The target was a DUF2846 domain-containing protein from Acidobacteriota. Its binding site lay across several strands and the adjoining loops, and mixed nonpolar side chains with polar and charged ones.

Target sequence: MKNTVYRITGFLGLALLATIQDARAQEPVLASIPFQFTAGQMTLPAGEYKVQRMNDDSSALLVRSTDGNEATIVMTFAASVNAPQTQTKLIFHRYGNHYFLAQVWTAGSTRGRALTKSAKEKEQALGARNEKPDRVTIVARLIPPKP

Starting sequence of the 68-residue minibinder: SEKKYNEMLDAMLKWLSEIESGKEKPVKVFKMSKERYEGMKSFFLKNGQYDKAYRLVEAHDKLNSGLQ

Here is the predicted structure of the unmutated complex.
Amino acid sequence: MKNTVYRITGFLGLALLATIQDARAQEPVLASIPFQFTAGQMTLPAGEYKVQRMNDDSSALLVRSTDGNEATIVMTFAASVNAPQTQTKLIFHRYGNHYFLAQVWTAGSTRGRALTKSAKEKEQALGARNEKPDRVTIVARLIPPKP
Amino acid sequence: SEKKYNEMLDAMLKWLSEIESGKEKPVKVFKMSKERYEGMKSFFLKNGQYDKAYRLVEAHDKLNSGLQ
């Protein structure tokens, strides 16, 4: 009867899988980070940050203070878990008093972003005789991007 | 790698576009390591991608100037 209905339904099915992956994972994460930290190669002060992928299919993640003072862009790769996250959160690797942004997760998602260990982090790990860092979790919230 | 450099440039250009259109406010300090900036610029130049090298320099300057 309606070839258009089958095409739309099939296209929506494929687009739903691709669109869910691309479009909705880019809502900003808002976090109050109570320590100085390193994101990629750049050190940022304690403060409130918005963390956001700028493009739907991009590995680049913008880390921007909400007071408008500082920002950086870091490269990330996909991470996944078997069950949806119950919290929006940032995970840091801590070596003594040195914190390195490692992962970003959003509530309700099985997908997140992870950062490769930077040269700075690798140096900290060697100084710690390759002991595992502490994993520090900062609970955050997902906010809609501004229109 | 080329993919990573293109993705970084595209993110910078999109961010700059949002600032210029008024959707986002400018930032006082955009932190990008000299190693990454010079590495990207050198890569584009060595591969004959002169438009991308120019756009990188322009975007980096604009994002760091606070004048949008």

The binder's first helix rested on target M54, L62, A71, I73 and M75, while a short binder strand paired with the target backbone at N69 and A71. All structures and outcomes here came from computation, not from assays. Each variant was built on, and compared with, the best design so far, called the reference.

## Variant 1: D10M

Binder D10, in the first helix, had no lasting contact with the target. D10M seemed to diminish predicted affinity greatly and was dropped. The variant could not be placed on the target with confidence, and the contacts did not explain why.

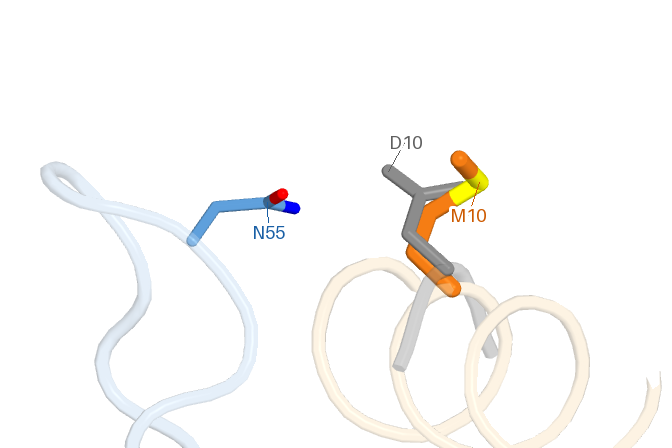
D10M near target N55, with the old side chain in gray, the new one in orange and the target in blue. Each close-up shows one of several predicted models, with close polar atoms joined by dashes; only those that persist from model to model count as bonds in the text.

## Variant 2: K31L

K31, in the binder strand, touched target M42, hydrogen-bonded to the T43 backbone and formed a salt bridge with E70. In models of the complex, the K31L variant bound more favorably than the reference and replaced it.

Leucine gave up those polar side-chain interactions and nestled against target M42, L44 and E70, keeping the backbone bonds to A71 and T72. The nonpolar patch at M42 and L44 probably suited a branched hydrocarbon better than a charged group.

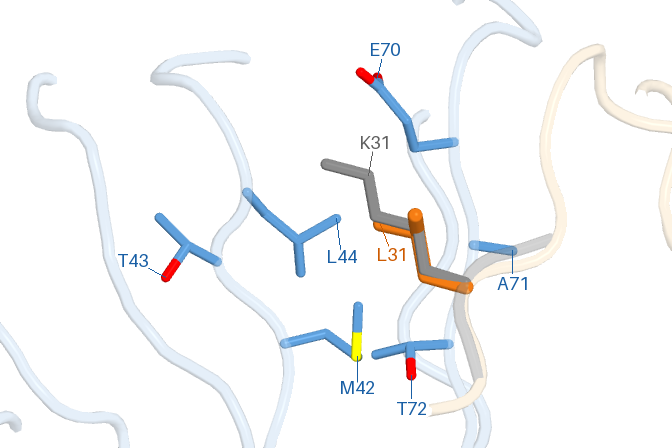
K31L among target M42, T43, L44, E70, A71 and T72.

## Variant 3: K14Q

Binder K14, in the first helix, lay against target M54 and hydrogen-bonded to its backbone. With K14Q, binding was expected to fall far below that of the reference, and the mutation was not kept. No reliable pose emerged, so the loss could not be traced to a particular contact.

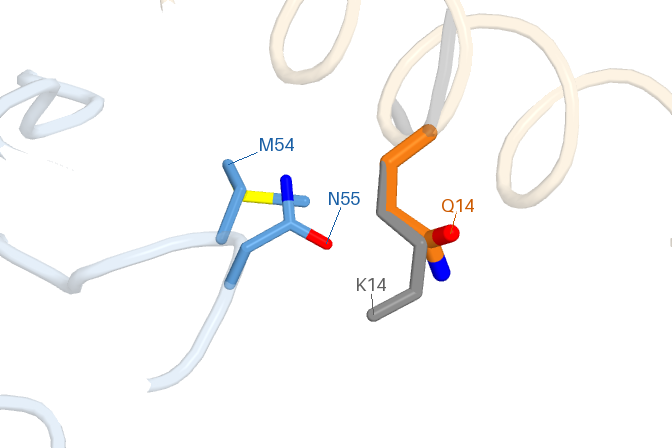
K14Q beside target M54 and N55, with the variant laid onto the earlier design's pose.

## Variant 4: K4M

Binder K4, early in the first helix, rested on target M75. K4M rendered the binder more potent in predicted binding and was carried forward. The new methionine touched the same residue, and probably matched its nonpolar side chain better than the charged lysine had.

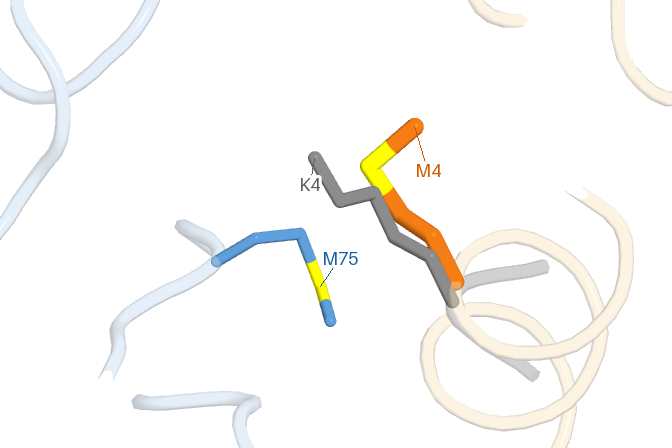
K4M next to target M75.

## Variant 5: W15F and R36Q

Binder W15, in the first helix, sat on target L62 and A71, while binder R36, in the second helix, only grazed target Q41 and M75. On this prediction, W15F with R36Q would make binding stronger, and both entered the reference.

F15 kept the tryptophan's partners, and Q36 had no persistent target contact. Binder V27 moved from target G68, E70 and A71 to N69, and binder V29 gained contact with E70. A smaller ring may have fitted more easily, but neither mutation was tested alone.

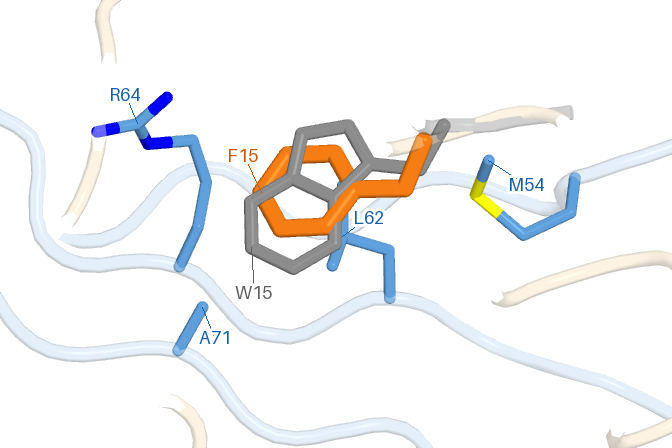
W15F with target M54, L62, R64 and A71.

## Variant 6: K14M and L31K

Binder K14 now hydrogen-bonded to target N55 as well as engaging M54, and binder L31 lay on target M42 and L44. Together, K14M and L31K seemed to leave predicted affinity about intact, and the reference stood.

M14 leaned on target M54 and N55 without hydrogen bonds, while K31 recovered its bonds to target T43 and E70 and lost L44. Since leucine had earlier outperformed lysine at position 31, M14 may have offset a cost, although it was not tested separately.

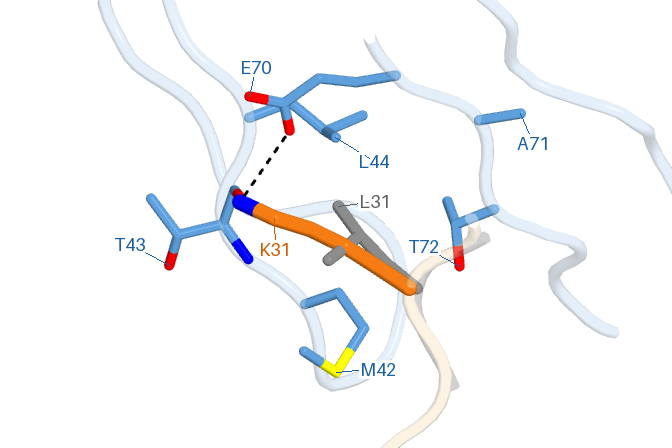
L31K among target M42, T43, L44, E70, A71 and T72.

## Variant 7: M32G

Binder M32, in the loop just after the strand, only brushed target M42. In the modelled complex, the M32G variant bound far less favorably than the reference and was set aside.

Glycine made marginal contact with target Q41 and T72. Its neighbor, binder L31, lost its hold on target M42 and L44 and its backbone bond to A71. Glycine's flexibility, or the missing bulk of methionine, probably unsettled the end of the strand.

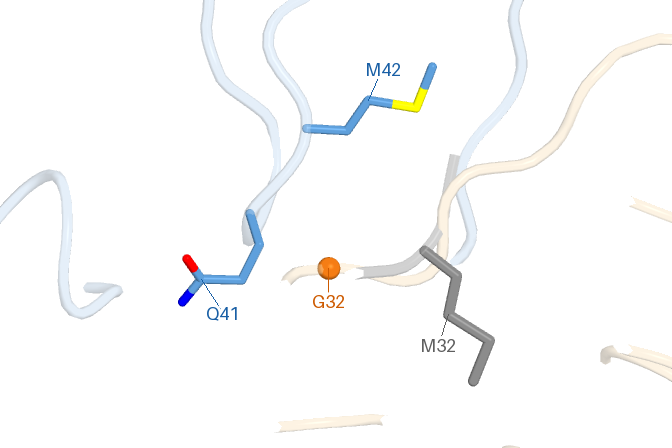
M32G near target Q41 and M42.

## Variant 8: A11W

Binder A11, in the first helix, fitted against target M54 and I73. Once A11W was introduced, binding was expected to decrease sharply relative to the reference, so alanine stayed. The prediction gave no trustworthy placement of the binder. The bulky indole probably could not fit where a methyl group had let the helix approach closely.

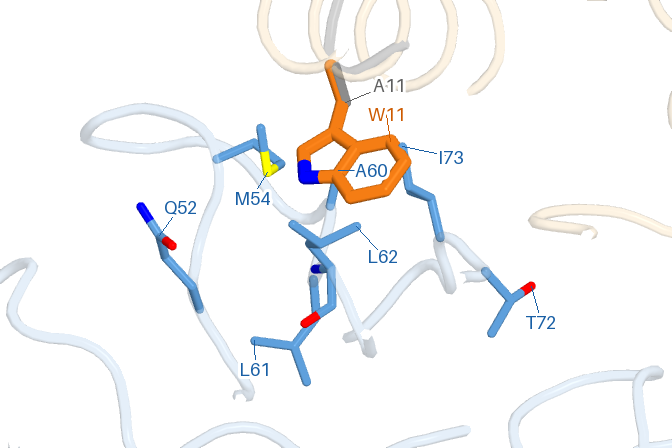
A11W amid target residues including M54, L62 and I73, with the variant laid onto the earlier design's pose.

## Variant 9: S33R

Binder S33, in the loop after the strand, touched target Q41. As computed, S33R rendered the binder neither clearly more nor less potent at binding, and it was not adopted. Arginine kept that contact and added a hydrogen bond to Q41. Competition from water and the cost of ordering a long side chain may have cancelled the benefit.

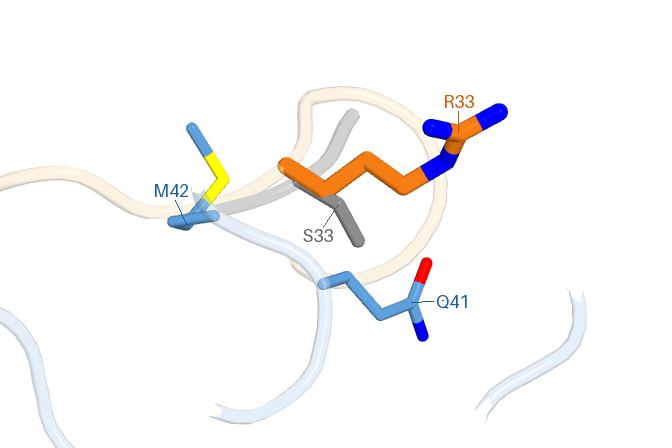
S33R beside target Q41 and M42.

## Variant 10: M4V and K25W

Binder M4 lay on target M75, and the backbone of binder K25, in the loop before the strand, hydrogen-bonded to target R64. On this prediction, M4V with K25W would make binding much weaker, and neither was retained.

Neither new residue held a stable target contact. The pose shifted, and binder K14 lost its hydrogen bonds to target M54 and N55. Valine may have been too short to reach M75, or tryptophan may have disturbed the loop, but their effects could not be separated.

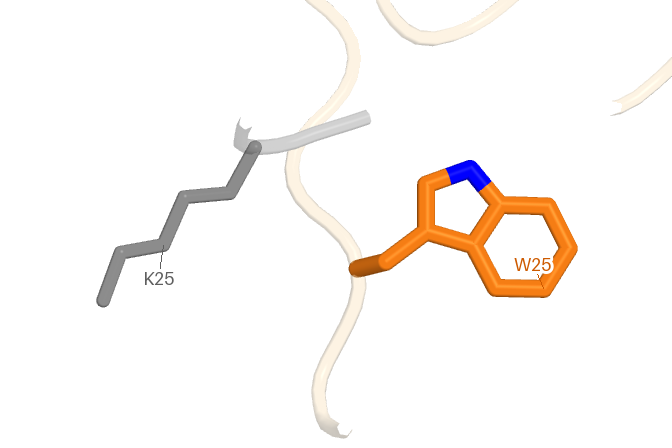
K25W, with the old binder laid onto the new pose and no target residue close enough to draw.

## Variant 11: E24W

Binder E24, also in the loop before the strand, formed salt bridges with target K50 and R64. E24W seemed to diminish modelled affinity severely and was discarded.

Tryptophan lay against target R64, G68 and A71 and hydrogen-bonded to the G68 backbone. The binder shifted, gaining some contacts but losing the backbone bond between its V29 and target N69. The added packing apparently could not replace an acidic side chain facing a positively charged patch.

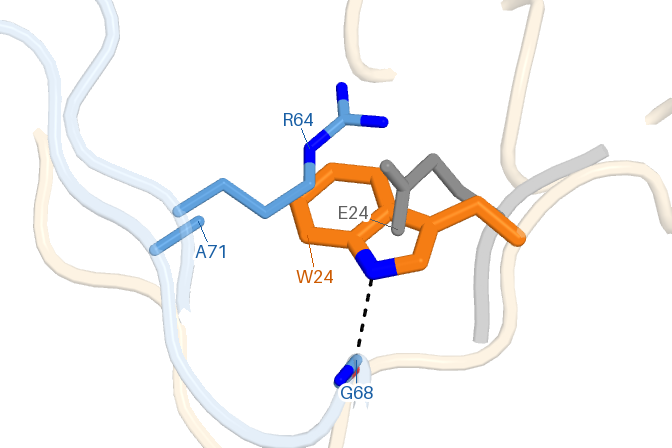
E24W with target R64, G68 and A71, the old binder laid onto the new pose.

## Variant 12: F30L

F30, in the binder strand, covered target A71, T72 and I73. In models of the complex, the F30L variant bound much less favorably than the reference, which remained in place.

Leucine only skimmed target M42 and A71. New contacts formed elsewhere, but binder V27 and K28 lost theirs with target N69. Nonpolar character alone appeared insufficient, and the ring's reach and flat face probably helped seat the strand.

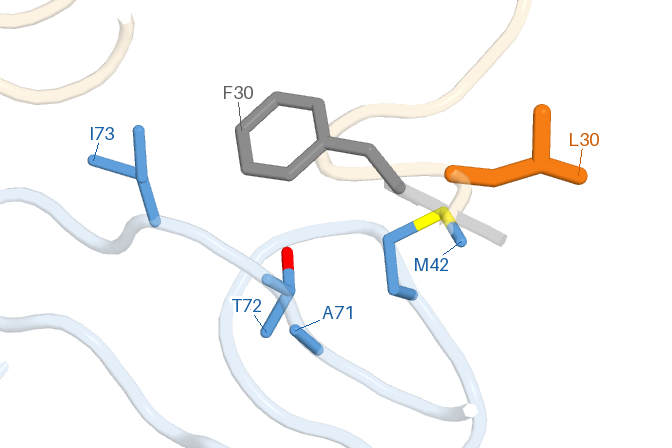
F30L with target M42, A71, T72 and I73.

## Variant 13: K14Q

K14Q was tried again, on a reference that had since acquired K4M, W15F and R36Q. Here binder K14 touched target M54 and hydrogen-bonded to its backbone and to N55. With the mutation in place, binding was expected to stay roughly level with the reference, and lysine was kept.

Glutamine preserved the interactions with M54, though not the bond to N55. The contrast with variant 3 suggested that the intervening mutations had made the interface more tolerant at this position.

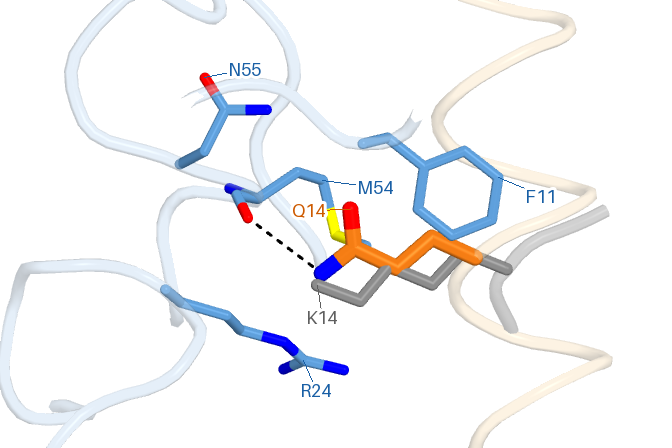
K14Q with target F11, R24, M54 and N55.

## Variant 14: E7M

Binder E7, in the first helix, hydrogen-bonded to the side chain and backbone of target S59 and touched M75. E7M rendered the binder far less potent in predicted binding and was rejected.

Methionine retained only the M75 contact, and binder K14 lost its bond to target N55. The carboxylate had probably fastened the helix to this polar target loop in a way that methionine could not.

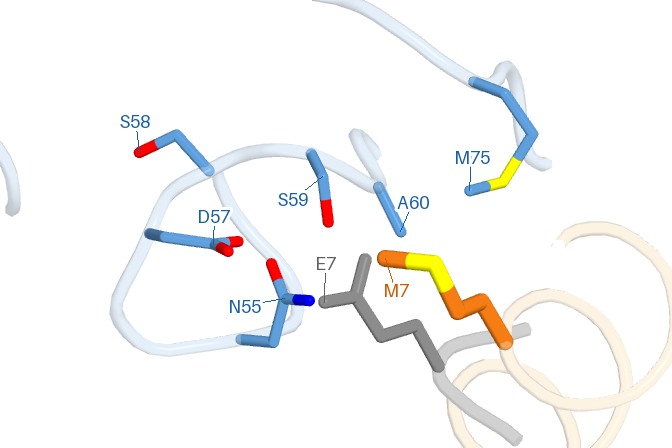
E7M near target N55, D57, S58, S59, A60 and M75.

## Variant 15: K14F and F30R

Binder K14 engaged target M54 and N55, and binder F30 lay across target A71, T72 and I73. On this prediction, K14F with F30R would make binding weaker, and the reference was unchanged.

F14 met target Q52, M54 and L62 without hydrogen bonds, while R30 scarcely reached target M42 and A71. Binder E18 gained a salt bridge to target R64, but binder E7, M8 and E24 lost interactions with target S59, I73 and K50, respectively. Removal of the F30 ring was a plausible cause, given F30L, although neither mutation was isolated.

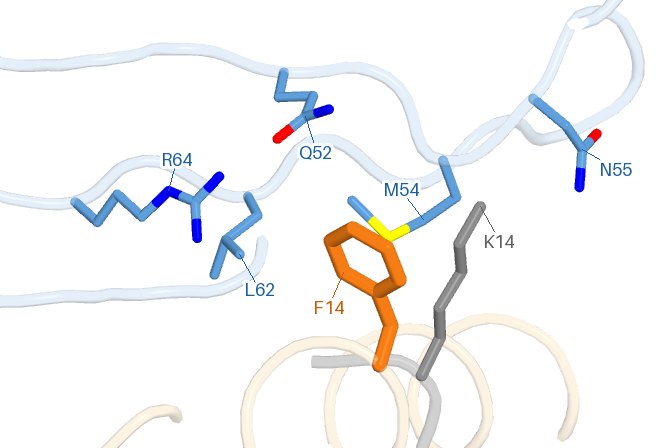
K14F with target Q52, M54, N55, L62 and R64.

## Variant 16: V29K

V29, in the binder strand, made backbone hydrogen bonds with target N69 and A71 and touched E70. V29K seemed to enhance predicted affinity and was kept.

Lysine preserved those contacts, while binder V27 moved from target N69 back to G68, E70 and A71. A positive charge near the acidic E70 may have helped, although no salt bridge appeared.

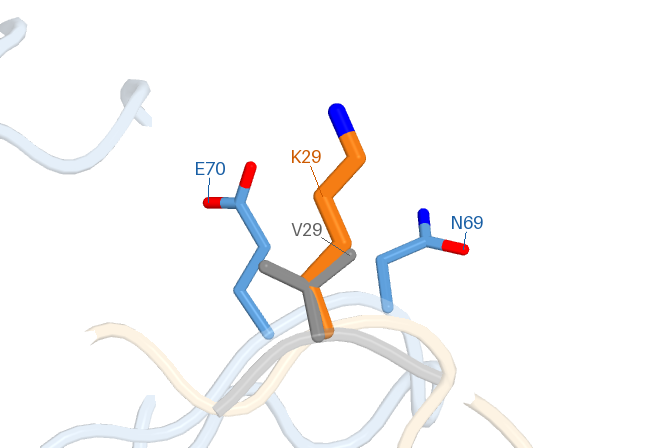
V29K beside target N69 and E70.

## The final design

Variant 16 was the best design overall. It carried K4M, W15F, V29K, K31L and R36Q, and was predicted to bind far better than the starting design, with a confidently modelled interface.

Final sequence: SEKMYNEMLDAMLKFLSEIESGKEKPVKKFLMSKEQYEGMKSFFLKNGQYDKAYRLVEAHDKLNSGLQ

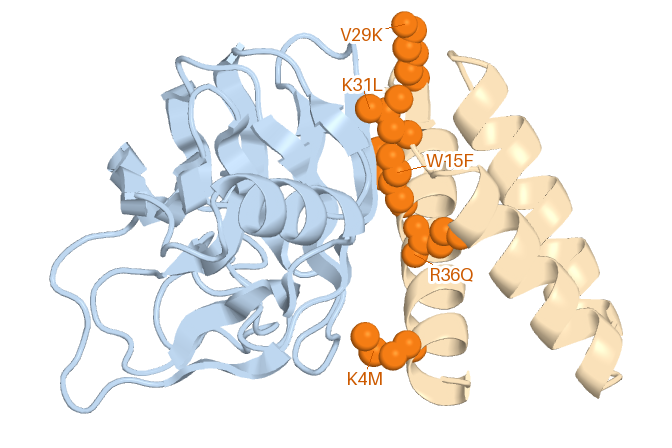
The final complex, with the target in pale blue, the binder in pale orange and the side chains changed from the start as orange spheres.

## What the target wanted from a binder

Along the binder's first helix, the predictions favored a nonpolar face: methionine at 4 against target M75, a small residue at 11 against M54 and I73, and an aromatic ring at 15 against L62 and A71, although phenylalanine was tested only alongside R36Q. In the binder strand, they favored intact backbone pairing, with lysine at 29 near target E70, phenylalanine at 30 over A71 to I73, and leucine at 31 on M42 and L44.

They also favored glutamates at binder positions 7, facing target S59, and 24, facing K50 and R64. Binder position 33 tolerated arginine, while tolerance at 14 depended on the surrounding sequence. The binder changes to avoid, on these predictions, were nonpolar replacements for E7, D10 or E24, bulk at 11, loss of the ring at 30, glycine at 32, and M4V combined with K25W.